A glutamate on one helix of the target, an anti-sigma-factor antagonist from Alphaproteobacteria, formed salt bridges with a cluster of arginines in the starting nanobody. All structures and binding effects described here were inferred by computation, not observed.

Target sequence: MKYRFDERGDTLYVNVSDVLTFEDHEVFNPVIQEIEDGPAANVVVDLQELKTVDSAGIGLLLLANDRAKKKGKSFKISNLQGHVAVVAELFKFDQLVDVIN

Starting nanobody: EVQLVESGGGVVQPGGSLRLSCAASGFTFSDVNMYWYRQAAGIERELIASISSGGTTNYVDSVKGRFTISRDNSENTMYLQMNSLRAEDTGLYYCAKAPRYWEGSVDNYQRRPRVWGQGTLVTVSS

Modelled complex:
């Protein structure tokens, strides 16, 4: 898993790329911490460059959503597409998280 | 040269108040997020509050409702108003900034690096 942060205004943009699977639990922890602890009121996680996700990876995205909501932050997923969209549909991800475009 | 200089620490009784300041220089203050951390003896620095360039705030639960973070972009200064102080608030208080852009991976998964001030000591004693 790779990630990038870019904060613009009151929005934290998080690009998650390559793979997000069970093995990425520790690598994803800094992403959760920045979402939870940072001052941004809005979080957008962009999946445009994410190629593969498994059930654990979906769980990490749901955890990020939960932690943002508990802080009163907006949390959205962008560019849910390809194989990742197919896996996300199996877990009804779009019913649990705000998905845009 | 980036500088962050904390001031306003001191000794105060439980229930008292203090106001900390962080004077910043060497960067465009209005473009960055700013943070207050504290460090009690024998433990790691912990985040207590953060403020965005636009003034949006975030607090950890242990200080929420008692502490107020603010910034004055015209004076390049961040503040922490601490009310209803408790003994567990004793520690060295640091201001910090972080880069707005950061990358990580499985081979290098560190949090965005903070740039720290030297700290100002707050002692809450009965």

Numbering ran sequentially along each chain, without an antibody scheme. The binder's CDR3 paired backbone to backbone with target M1, Y3, F5 and E7 and presented R111, R112 and R114 to that glutamate, E34. CDR1 and CDR2 gathered around target P39.

Step 1 combined N33D in CDR1 with S52E in CDR2. The original residues hydrogen-bonded to target E7 and D10, respectively, and both rested against P39. Considered together, the changes tended to worsen predicted binding greatly, and the starting design remained the current lead. No reliable pose emerged, plausibly because each new carboxylate faced an acidic partner.

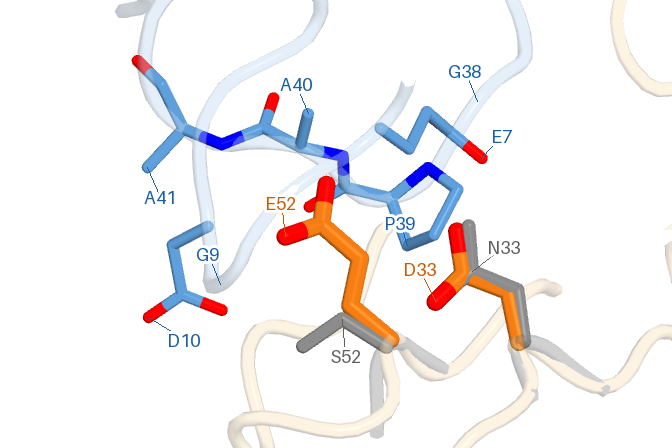
S52E and N33D overlaid on the earlier pose near target E7, D10 and P39, with old side chains gray, new ones orange and target residues blue. Only one of the repeated predictions is pictured each time, with dashes for its possible hydrogen bonds; a bond that most other predictions lack is treated as absent in the text.

Step 2 introduced G54D in CDR2 and Q110G in CDR3, where G54 had grazed target D10 and the Q110 backbone had hydrogen-bonded to target Y3. Applied to this binder, the pair was predicted to be beneficial, and the variant became the current lead. G110 kept the bond, D54 grazed target G9, and binder Y35 and L47 settled against target P39, although some neighboring contacts were lost. The glutamine side chain seemed dispensable, but neither change was tested alone.

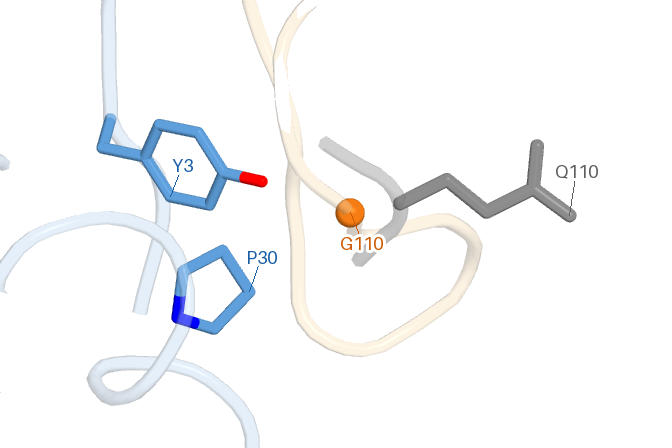
Q110G beside target Y3 and P30.

Step 3 made G104R and R112N in CDR3. G104 had paired with the backbone of target Y3, and R112 had formed salt bridges with target E7 and E34. Once both were in the sequence, expected affinity fell far below that of the current lead. The variant could not be placed with confidence. Arginine may have crowded the paired strands, while asparagine lacked the reach and charge to bridge the glutamates.

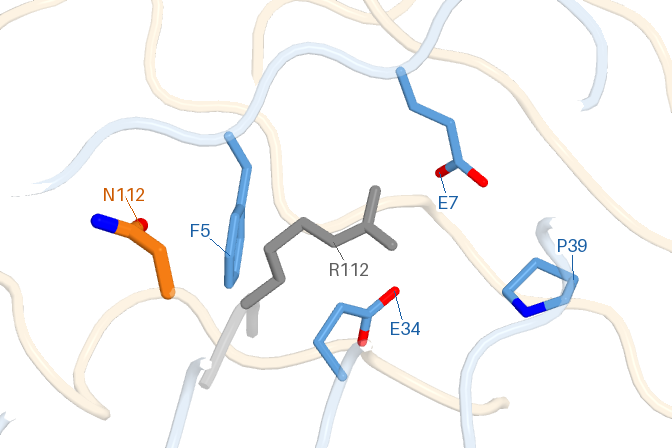
R112N among target F5, E7 and E34.

Step 4 placed Y109M and G110M in CDR3. Y109 had lain against target Y3, E26, V27 and P30, beside the G110 backbone bond to Y3. As long as these changes were included, the binder was predicted to underperform the current lead. M109 retained only E26 and V27, M110 merely brushed Y3, and binder R111 left target P30. The aromatic ring probably covered this patch more fully, though the lost backbone bond may also have mattered.

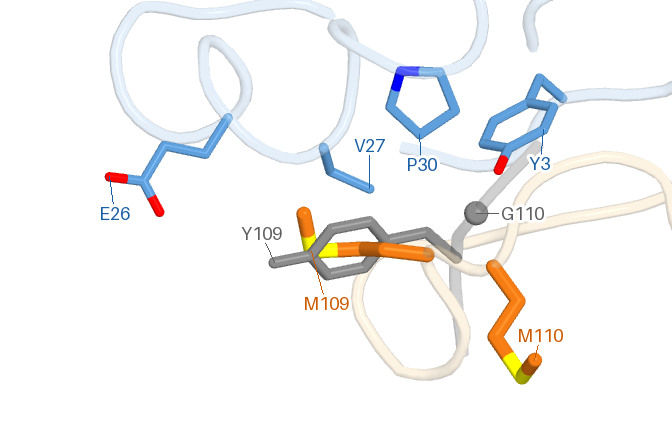
Y109M and G110M with target Y3, E26, V27 and P30.

Step 5 joined S50N and S52A in CDR2 to Y101F in CDR3. S50 had contacted target P39, S52 had skimmed G9, and Y101 had lain across R4 and D6. Taken as a set, the changes left modelled binding far weaker than in the current lead. Without a dependable pose, removal of hydroxyl groups could not be distinguished from crowding near the proline.

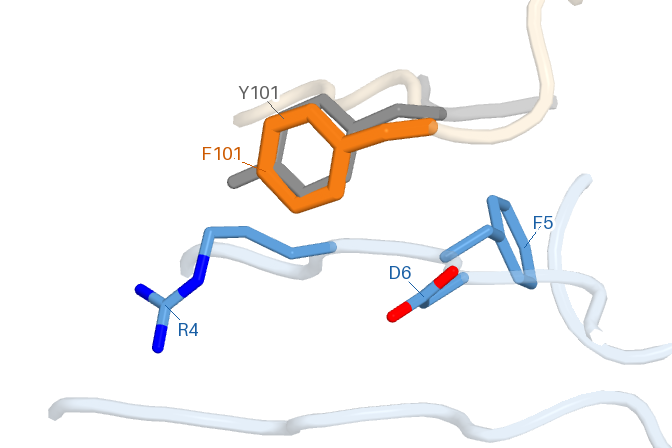
Y101F beside target R4, F5 and D6.

Step 6 tested R100D and W102F in CDR3. R100 had formed a salt bridge with target D6 and a backbone bond with E7, close to R8, while W102 met target F5 through both backbone and packing. In this binder, the combination was predicted to be highly detrimental and was dropped. No credible complex resulted, perhaps because aspartate was repelled by target D6 and E7.

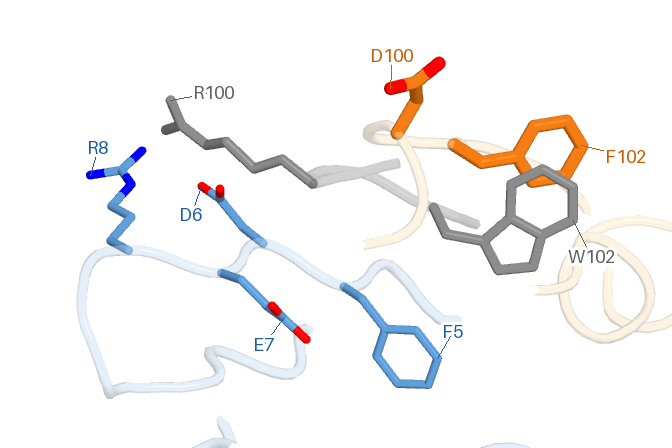
W102F and R100D along target F5, D6, E7 and R8.

Step 7 comprised D54G, R100V and V106S. D54 had grazed target G9, R100 had lain by target D6 and the like-charged R8, and V106 in CDR3 had touched target V27 while pairing with the M1 backbone. Once these were in place, predicted affinity was much higher, and the variant became the current lead. V100 kept the backbone bond to target E7 and packed against that residue, S106 added a hydrogen bond to the M1 backbone, and the restored G54 brushed D10. The added bond and relief of repulsion from R8 may have outweighed the lost D6 salt bridge, although the contributions were not separated.

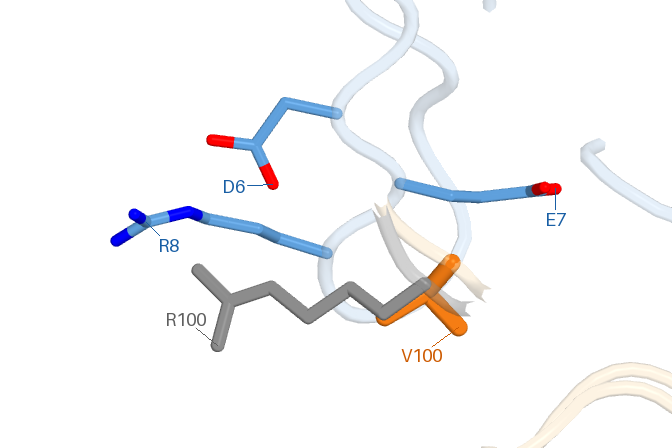
R100V beside target D6, E7 and R8.

Step 8 brought together V100R, S106H and R112W. V100 and S106 had bonded to target E7 and M1, respectively, and R112 had bridged target E7 and E34 while resting on F5. With these included, the binder was expected to fall far short of the current lead. Its placement was uncertain, but exchanging a cation between the glutamates for a bulky neutral ring was a likely cost.

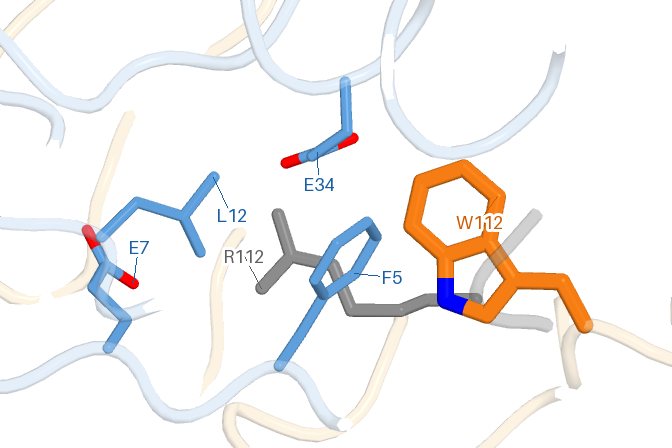
R112W among target F5, E7, L12 and E34.

Step 9 paired S106H with G110R, replacing small residues that hydrogen-bonded to target M1 and Y3. Considered against the current lead, the pair sharply worsened computed binding. No trustworthy arrangement was found; the larger side chains may have disturbed the loop shape supporting those bonds.

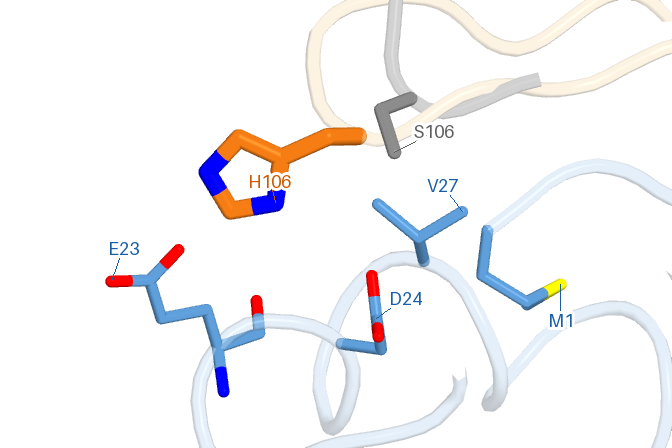
S106H near target M1, D24 and V27.

Step 10 introduced S52D and Y101N. S52 had hydrogen-bonded to target D10 and touched P39, and Y101 had covered target R4 and D6. Applied to the current lead, the changes were predicted to be very damaging. The binding mode was unresolved, but aspartate presumably repelled D10, and asparagine offered less packing surface than tyrosine.

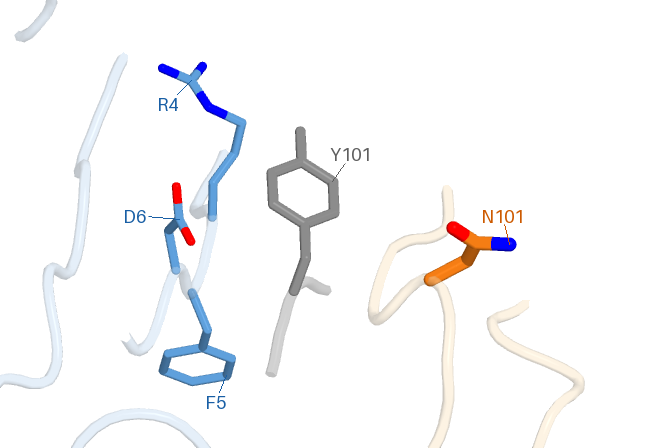
Y101N superimposed on the earlier pose beside target R4, F5 and D6.

Step 11 combined V100R, W102Y and G110E, at positions whose backbones had bonded to target E7, F5 and Y3, respectively. Once they were present, modelled affinity was lower than that of the current lead. Those bonds survived, and R100 regained the salt bridge to target D6 along with its proximity to R8. Binder S106 lost its extra bond to target M1, and binder R111 its salt bridge to E34, suggesting a cost spread along the loop.

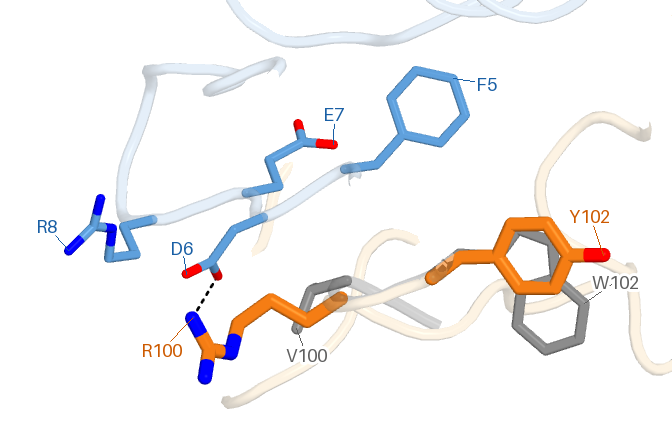
V100R and W102Y along target F5, D6, E7 and R8.

Step 12 made V100D and W102F, where the old residues had packed against target E7 and F5. As long as it carried both, the binder was predicted to trail the current lead by a wide margin. Backbone pairing persisted and F102 touched target Y3 as well as F5, but D100 put negative charge beside E7, and binder Y109 lost target Y3 and P30. Repulsion was a plausible cause, though this aspartate had again arrived together with W102F.

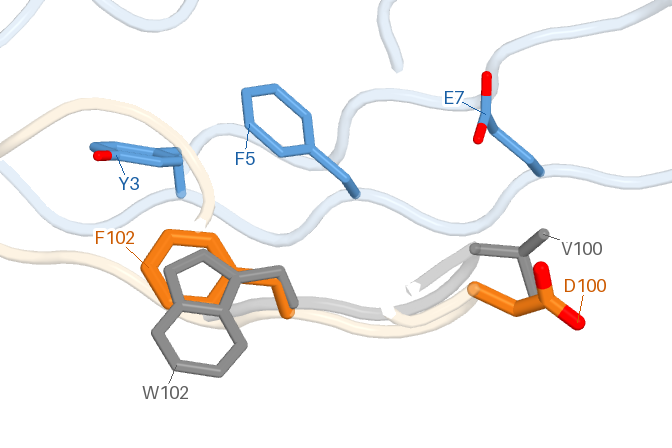
W102F and V100D with target Y3, F5 and E7.

Step 13 tested G54Y and R114S. G54 had only skimmed target D10, whereas R114 in CDR3 had formed a salt bridge with target E34. Taken together, the changes greatly weakened predicted binding relative to the current lead. No convincing pose remained, and either the missing charge or the added bulk in CDR2 could have been responsible.

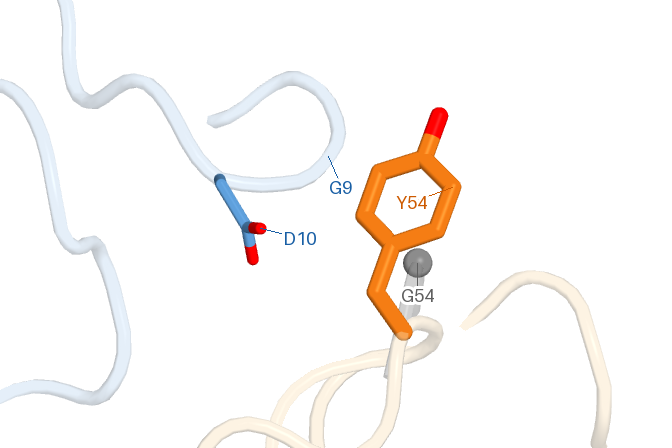
G54Y near target G9 and D10.

Step 14 comprised Y35D in CDR1, S50D and Y101A. Y35 and S50 had both leaned on target P39, and Y101 on target R4 and D6. Applied to the current lead, the set was computed to be strongly detrimental. New contacts could not be assigned, but the changes removed aromatic surface and probably brought carboxylates close to an already acidic region.

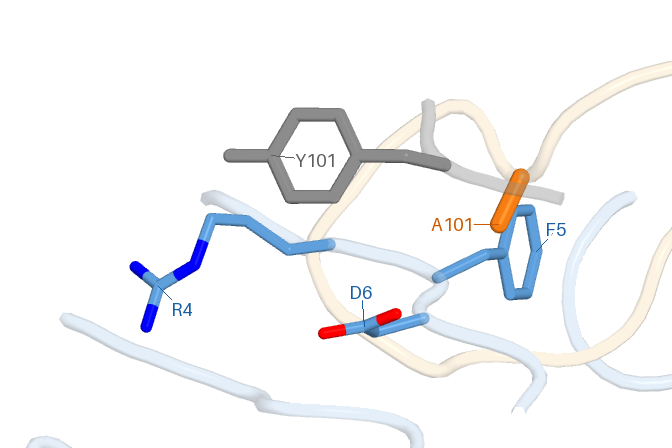
Y101A overlaid on the earlier pose beside target R4, F5 and D6.

Step 15 placed S105D and R112Y in CDR3. S105 had touched target K2, and R112 had engaged target F5, E7 and E34. With both in the sequence, expected affinity was far below that of the current lead. D105 still touched K2, and Y112 still lay against F5 and E34 but made no salt bridges. Packing alone therefore seemed insufficient at position 112, although a cost from S105D was not excluded.

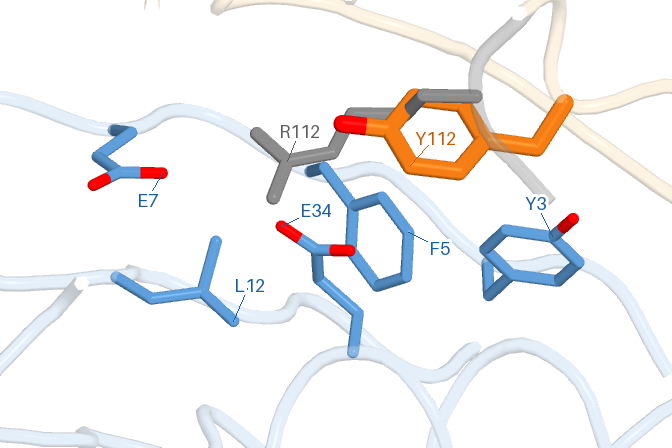
R112Y among target F5, E7 and E34.

Step 16 introduced Y35W, S106Y and Y109N. Y35 had contacted target P39, S106 had bonded to M1, and Y109 had spanned Y3, E26, V27 and P30. While these changes were included, the binder was predicted to underperform the current lead severely. No reliable complex was obtained; added bulk at positions 35 and 106 and loss of the ring at 109 were all possible causes.

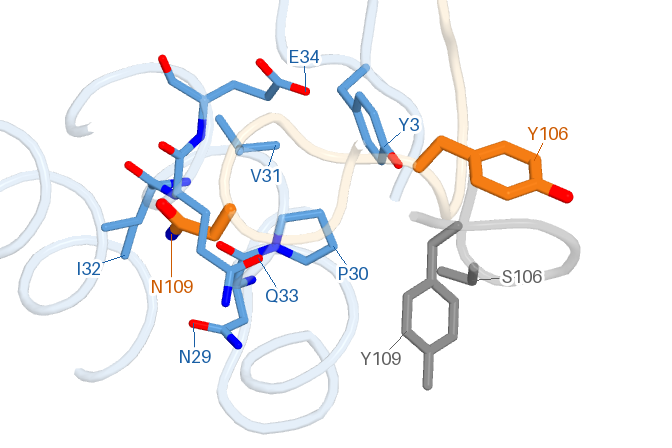
Y109N and S106Y laid onto the earlier pose, with target Y3, P30, Q33 and E34.

The best design overall was that of step 7, which differed from the start by R100V, V106S and Q110G. It was predicted to bind far better than the start, with moderate confidence in the modelled interface.

Final nanobody: EVQLVESGGGVVQPGGSLRLSCAASGFTFSDVNMYWYRQAAGIERELIASISSGGTTNYVDSVKGRFTISRDNSENTMYLQMNSLRAEDTGLYYCAKAPVYWEGSSDNYGRRPRVWGQGTLVTVSS

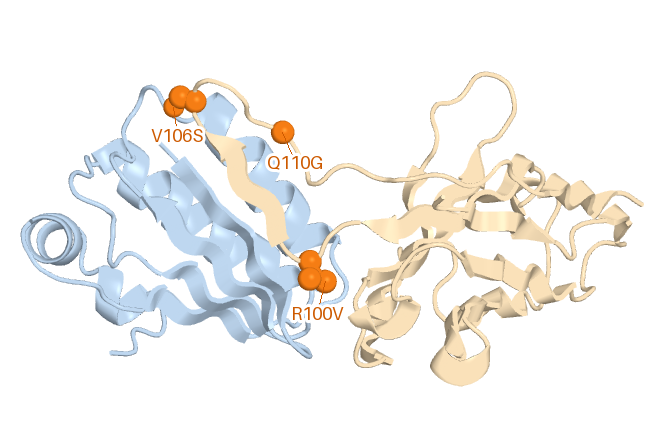
The final complex, with the target pale blue, the binder pale orange and side chains differing from the start as orange spheres.

The predictions favored a CDR3 that paired with the target backbone from M1 to E7 and kept R111, R112 and R114 around target E34, with R112 also reaching E7. They favored aromatic packing by binder Y101 on target R4 and D6, W102 on F5, and Y109 between Y3 and the helix. Small uncharged residues completed the preferred loop: valine at 100, serine at 106 and glycine at 110. In CDR1 and CDR2, the preferred design kept neutral polar N33, Y35, S50 and S52 around target E7, D10 and P39. Predicted binding suffered in variants with acidic residues at binder positions 33, 35, 50, 52 or 100, with rings at 106, or without arginine at 112 or 114. Because every step combined changes, these preferences for individual positions remained inferences.